# Fitting a minibinder to adenosylcobinamide amidohydrolase

The surface to be covered on this Bacillales adenosylcobinamide amidohydrolase combines an exposed strand edge, neighboring hydrophobic side chains and a charged flank. A 64-residue minibinder lays its first strand along that edge and its second helix beside it.

Target sequence, possibly one domain of the protein: MAIGQGLLKMSEEFVVLESPILLKTMSSGVVGSGTGWHSTFVNRHVNKNYDCSDHRKEMAEYISDHGLDPGETVGMMTAVMLEDVCFKLYEEEGFSVFIVVTAGVGNAVDASKSAEYTYEKSPGTINTWVFVNGELTEEAFIQCIMTATEAKTKALHDLDIRDRSSGTIATGTSTDSILIAAAQQGEKLEYAGTITPLGQVVGKGVHECTVNAIQNSRNRAVK

Starting binder: MLLLPLILEVSSERRRDLFAEFARENNIDYRPVKTADNPYSIEFRADNDQAEAVMELWRELRRR

Here is the predicted structure of the unmutated complex.
Amino acid sequence: MAIGQGLLKMSEEFVVLESPILLKTMSSGVVGSGTGWHSTFVNRHVNKNYDCSDHRKEMAEYISDHGLDPGETVGMMTAVMLEDVCFKLYEEEGFSVFIVVTAGVGNAVDASKSAEYTYEKSPGTINTWVFVNGELTEEAFIQCIMTATEAKTKALHDLDIRDRSSGTIATGTSTDSILIAAAQQGEKLEYAGTITPLGQVVGKGVHECTVNAIQNSRNRAVK
Amino acid sequence: MLLLPLILEVSSERRRDLFAEFARENNIDYRPVKTADNPYSIEFRADNDQAEAVMELWRELRRR
């Protein structure tokens, strides 16, 4: 079964994807980070005033309280309103990529000037999920992260998103997170550099979804 | 045109009925579904344009 929007459940409280199979994962999530195998993926809405002495433990308890297994879950948090999510399936010959992005840029940061960053009360983050319906090498996982980050940074550049402390173009936010998940079935994808078949899709897709997710979030802020 | 499931868990019967009315007006196939935590869930069978229209309605309702 291909990972796509049919496995996605969306509510005001969380966006969840439940895979019928364990996926190989590499992520920076609050729960299930690092490398591993996971079947459930949660992007949880939290109030901008969310404060907890142990975010990892609290998130794991939240997941468990909702009938999900924290041991098989990659969990992330966002203050972004979840109806502002952008997702799209990108079909190619022999594989497909499903991308899910929430993006709030109130805490946008230029990574090259981040020692100057002082805006602690600006909520936001960019959470990027890249699901690959294919078999990735470990090198391809790393290159997916690199290519996705480049595409995210390009999206911020194209939208003139600035670090408010430095005044320069931002490269992300202070709290960005990413998930790369692969079915490890189907076409073998050895690399994900920008001009490879996989890297081209990840680059185009993450750019498109990030632009749209930022615009959805910005349109809400006008109210 | 490929139709794929899109599942929303909405907060109330009134909101579910608004989505159902929108789907009917736009010829988007839908059915109520049971999820573990939400009696007001709706599954749409939608192509990309229809899915985006459903998502835009959801965003608009949440802006109010």

All structures and effects on binding come from computation, and none has been measured. Residues belong to the binder unless labeled as the target's. Each step modifies the best design so far and is compared with it.

## 1. Pro5, Glu9 and Trp58

Changing Pro5 to Ser, Glu9 to Leu and Trp58 to Ile gives a poorer predicted binder. Originally, the two strand residues hydrogen-bond through their backbones to target Gln5 and Met10, respectively, while helical Trp58 rests against target Met10, Ser11, Leu82 and Glu83. The variant cannot be placed reliably, so the cause is unresolved. The starting design stays.

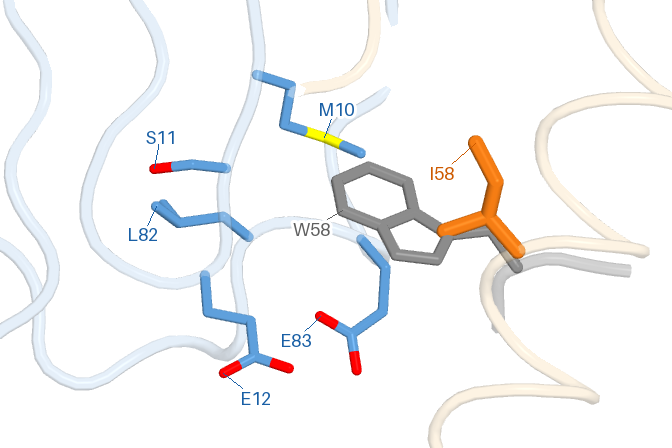
Trp58 to Ile near target Met10, Leu82 and Glu83, with the old side chain gray, the new one orange and target residues blue. The close-ups each come from a single predicted structure, whose polar contacts are dashed; the description keeps to bonds found in a majority of the models.

## 2. Leu4

Mutating Leu4 to Ile is expected to enhance affinity greatly. In the first strand, leucine lies against target Gln5, whereas isoleucine meets target Phe87, Leu89 and Phe98. Leu2 also gains contacts with target Leu89 and Glu91, while Pro5 leaves target Gln5 and Gly6. Isoleucine's branched side chain favors strands and probably helps this segment settle onto the hydrophobic patch. Ile4 is carried forward.

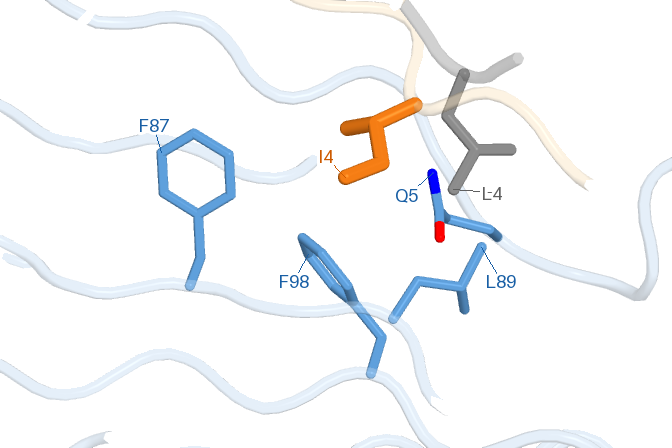
Leu4 to Ile with target Gln5, Phe87, Leu89 and Phe98, the old binder superimposed on the new pose.

## 3. Pro5, Arg62 and Arg64

Together, Pro5 to Asn, Arg62 to Val and Arg64 to Gln are computed to be favorable. Asn5 preserves proline's backbone pairing with target Leu8 and adds a hydrogen bond to the target Gln5 backbone. In the helix, Val62 still touches target Glu12 and Glu83 but gives up arginine's salt bridges. Meanwhile, Arg63 gains a salt bridge to target Asp84 and a hydrogen bond to the target Asn216 backbone. Position 64 makes no lasting contact either way. No single mutation can be credited, and all three are kept.

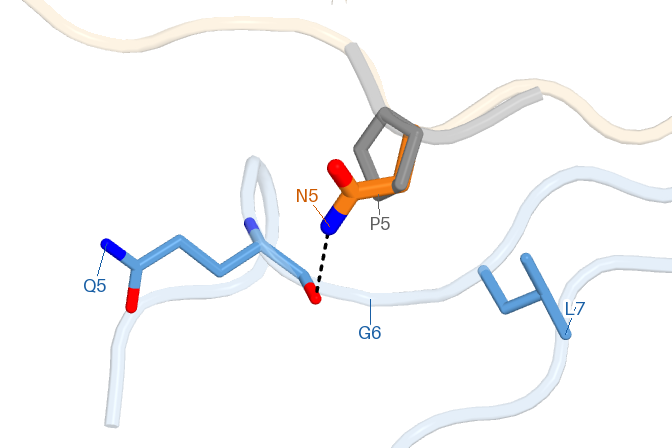
Pro5 to Asn beside target Gln5, Gly6 and Leu7.

## 4. Asn5

Lengthening Asn5 to Gln leaves predicted affinity about the same. The hydrogen bond to target Gln5 disappears, but packing on target Leu7 and pairing with target Leu8 persist, suggesting that the lost bond contributes little. Asn5 remains.

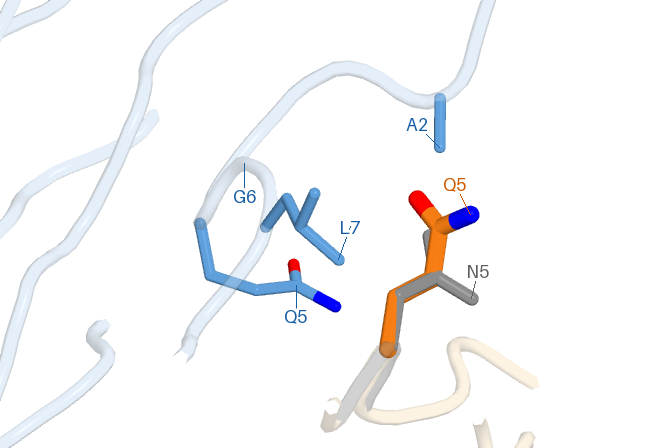
Asn5 to Gln near target Gln5, Gly6 and Leu7.

## 5. Met1

Met1 to Ser is computed to be neutral. Both terminal residues merely graze target Glu91, so there is little to lose. Leu2 regains contact with target Leu89 without evident benefit, and Met1 stays.

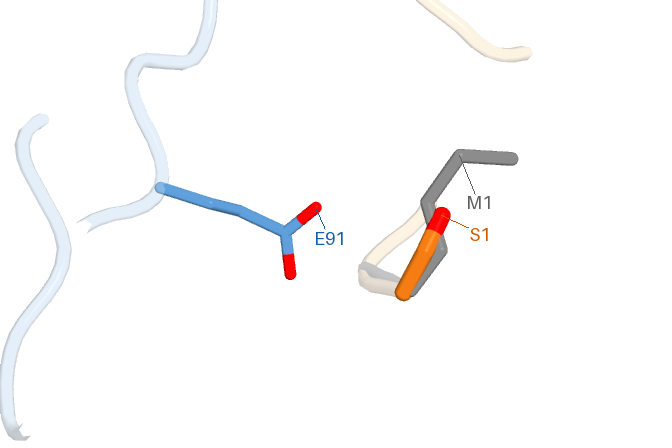
Met1 to Ser beside target Glu91.

## 6. Met1, Lys34 and Glu56

Combining Met1 to Ser, Lys34 to Glu and Glu56 to Ala yields a comparable predicted binder. Ser1 again only brushes target Glu91. Loop position 34 and helix position 56 have no persistent target contacts, which may explain why their charge changes pass unnoticed. None is adopted.

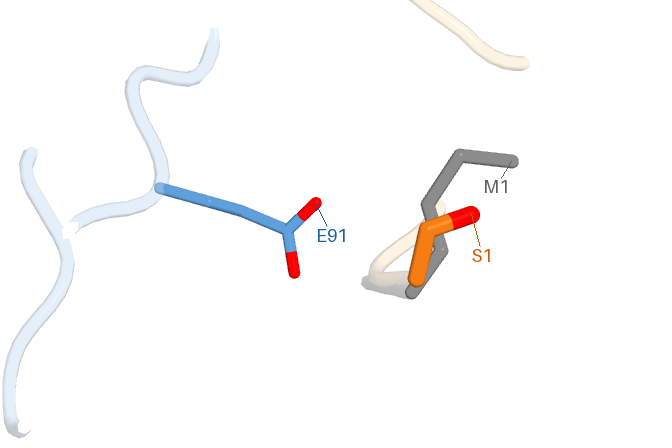
Met1 to Ser, from the triple mutant, near target Glu91.

## 7. Glu56

Alone, Glu56 to Ala is expected to leave affinity essentially unchanged. Neither side chain engages the target, and contacts gained by Leu2 and Trp58 bring no apparent advantage. Glu56 is retained.

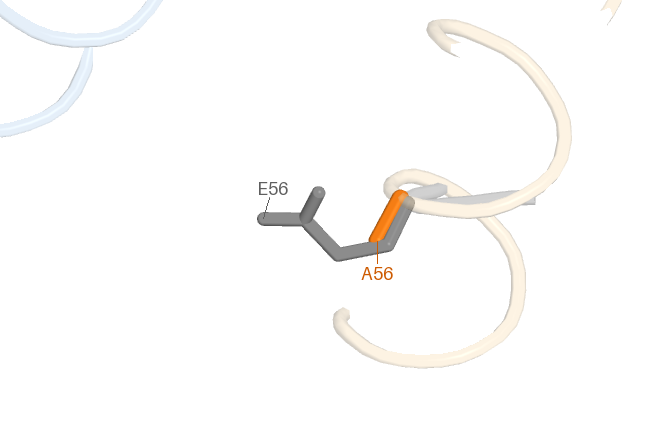
Glu56 to Ala, with no target residue close enough to draw.

## 8. Glu9, Glu43 and Ala51

Glu9 to Gln, Glu43 to Lys and Ala51 to His together make a much poorer predicted binder. Beforehand, Glu9 forms a salt bridge with target Lys9, Glu43 in the third strand skims target Leu7, and helical Ala51 sits against target Phe87. No dependable binding mode emerges afterward. Lost charge pairing or crowding by histidine could be responsible, but the effects cannot be separated. The set is dropped.

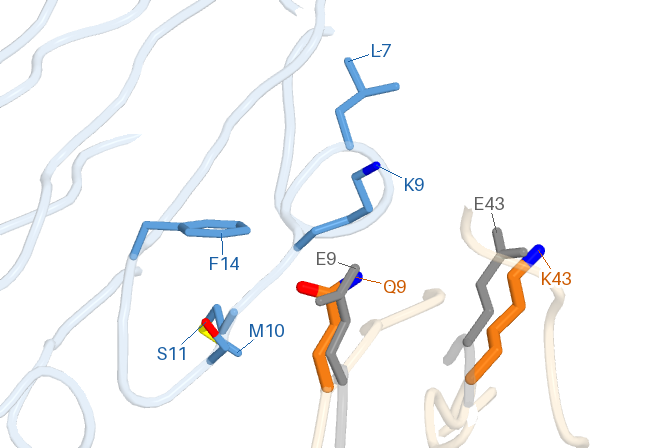
Glu9 to Gln and Glu43 to Lys around target Leu7, Lys9, Met10 and Ser11.

## 9. Leu8, Glu9 and Arg63

Changing Leu8 to Phe, Glu9 to Asn and Arg63 to Met is expected to reduce affinity. Phe8 still packs against target Met10, and Asn9 preserves the strand pairing but loses the salt bridge to target Lys9. Met63 keeps contact with target Arg220 while forfeiting the bonds to target Asp84 and Asn216. Removing two salt bridges is a plausible cause, although Leu6 also loses target Met10. These mutations are discarded.

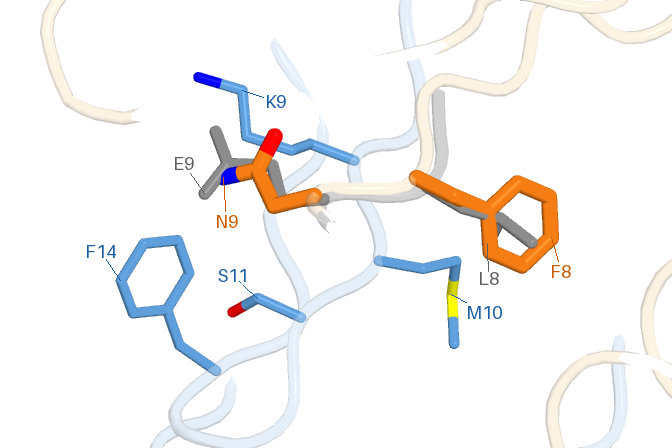
Leu8 to Phe and Glu9 to Asn near target Lys9, Met10 and Ser11.

## 10. Leu8

Leu8 to Arg is computed to be strongly unfavorable. Leucine packs against target Met10, whereas arginine makes only glancing contact with it and target Ser11. A charged side chain probably suits this nonpolar spot on the paired strand poorly. Leu8 stays.

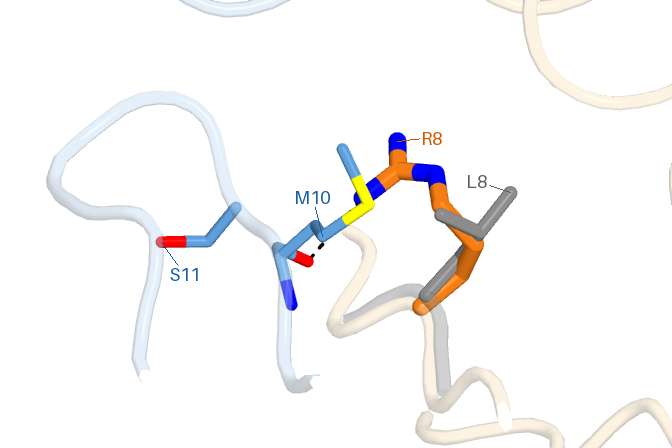
Leu8 to Arg beside target Met10 and Ser11.

## 11. Met55

Enlarging Met55 to Trp is expected to reduce affinity sharply. From the helix, methionine touches target Met10 and Phe87. Tryptophan keeps both, adds target Glu83 and Val85, and hydrogen-bonds to the Glu83 backbone, while Arg59 loses its own bond to that backbone. The contacts alone do not explain so large a penalty, but the rigid ring may fit less well than flexible methionine. Met55 is kept.

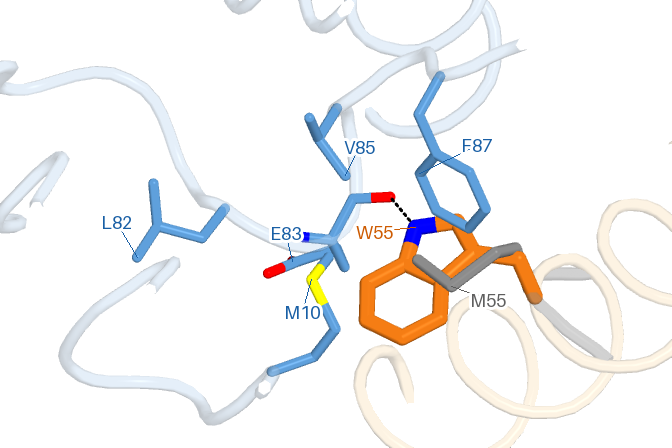
Met55 to Trp among target Met10, Glu83, Val85 and Phe87.

## 12. Ser41

Ser41 to Ala is computed to make little difference. This third-strand position has no sustained target contact with or without its hydroxyl group. Ser41 remains.

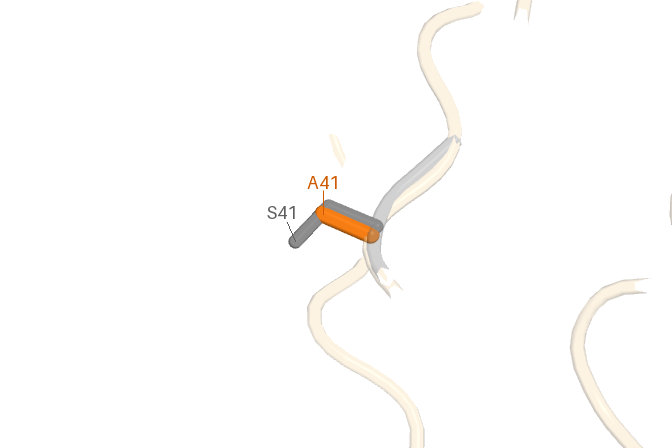
Ser41 to Ala, with no target residue within drawing range.

## 13. Arg59, Val62 and Arg63

With Arg59 to Gln, Val62 to Leu and Arg63 to Gln, the design is a far poorer predicted binder. The original residues hold the helix end against target Glu12, Glu83, Asp84, Asn216 and Arg220. None of the replacements maintains a contact, and the binder shifts position. Losing both arginines beside an acidic surface may release the helix, though Leu62 could contribute. The variant is set aside.

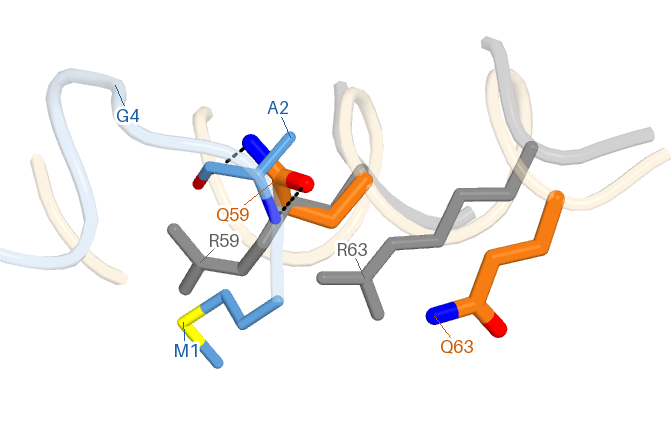
Arg59 to Gln and Arg63 to Gln with target Met1, Ala2 and Gly4, the old binder superimposed on the new pose.

## 14. Leu3

Leu3 to Lys produces an equivalent predicted binder. Both loop residues only skirt target Gly4 and Leu89, so the added charge seems easily accommodated. Leu3 stays.

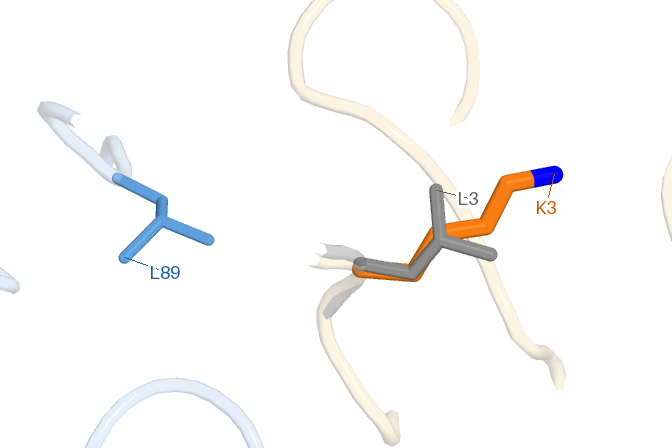
Leu3 to Lys near target Leu89.

## 15. Asn5, Leu6 and Asn48

The combination of Asn5 to Lys, Leu6 to Ala and Asn48 to Asp is computed to be highly unfavorable. Lys5 still touches target Leu7 but loses the hydrogen bonds to target Gln5 and Leu8. Ala6 no longer reaches target Met10 or Phe87. In the helix, Asp48 retains target Lys88 but loses asparagine's packing and hydrogen bond with target Leu89. Weaker strand pairing and thinner hydrophobic packing may both contribute. None is carried forward.

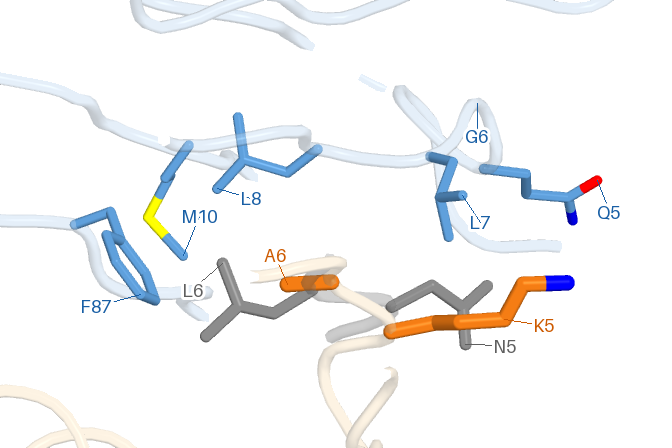
Asn5 to Lys and Leu6 to Ala near target Gln5, Leu7, Leu8, Met10 and Phe87.

## 16. Asp49

Extending Asp49 to Glu has no appreciable effect on predicted affinity. This helix position stays acidic and free of stable target contacts. The Asn5 bond to target Gln5 lapses, again without evident cost. Asp49 is retained.

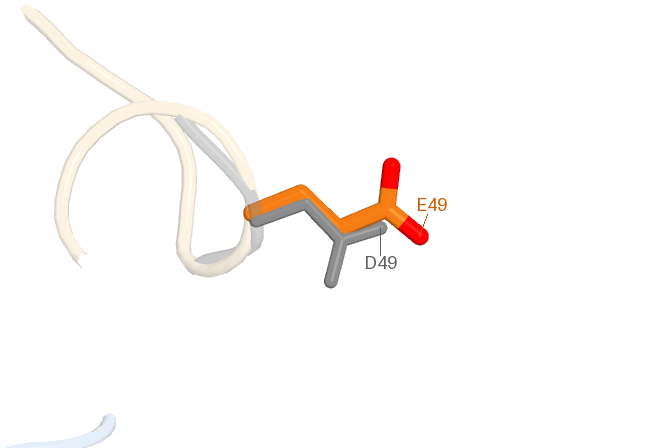
Asp49 to Glu, with no target residue near enough to show.

## 17. Ala46

Ala46 to Leu is computed to be neutral. Even the larger side chain does not engage the target from the third strand. Asn5 loses its bond to target Gln5 and Leu6 loses target Phe87, with no clear penalty. Ala46 stays.

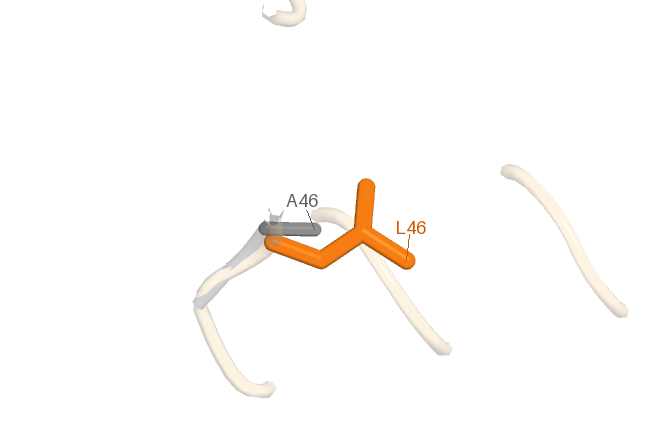
Ala46 to Leu, with no target residue close enough to appear.

## The resulting design

The best design overall comes from step 3 and carries Ile4, Asn5, Val62 and Gln64. It is a far better predicted binder than the start, with a confidently modeled interface.

Final binder: MLLINLILEVSSERRRDLFAEFARENNIDYRPVKTADNPYSIEFRADNDQAEAVMELWRELVRQ

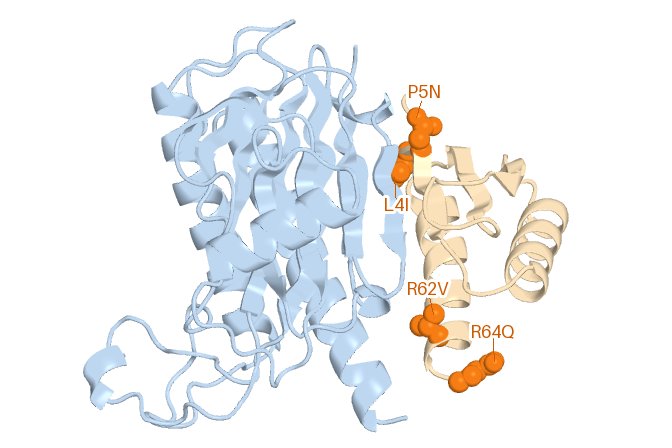
The final complex, with the target pale blue, the binder pale orange and side chains that differ from the start as orange spheres.

## What this target wants from a binder

The predictions favor a strand whose backbone pairs with target Leu8 and Met10, supported by well-fitted hydrophobic side chains. The clearest single preferences are isoleucine at position 4 against target Phe87, Leu89 and Phe98, leucine over arginine at 8, and methionine over tryptophan at 55. Leu6 and small Ala51 also cover target Phe87, although they are changed only in combinations.

Around this core, the predictions favor keeping Glu9 opposite target Lys9, Asn48 at the target Leu89 backbone, and Trp58, Arg59, Val62 and Arg63 along the acidic flank. This evidence also comes from grouped mutations. Position 5 accepts either asparagine or glutamine, while positions 1, 3, 34, 41, 46, 49 and 56 tolerate the substitutions tried without predicted gain.

The changes to avoid, by these computations, are positive charge at position 8, a bulky ring at 55, and combinations that strip away strand pairing or complementary charges.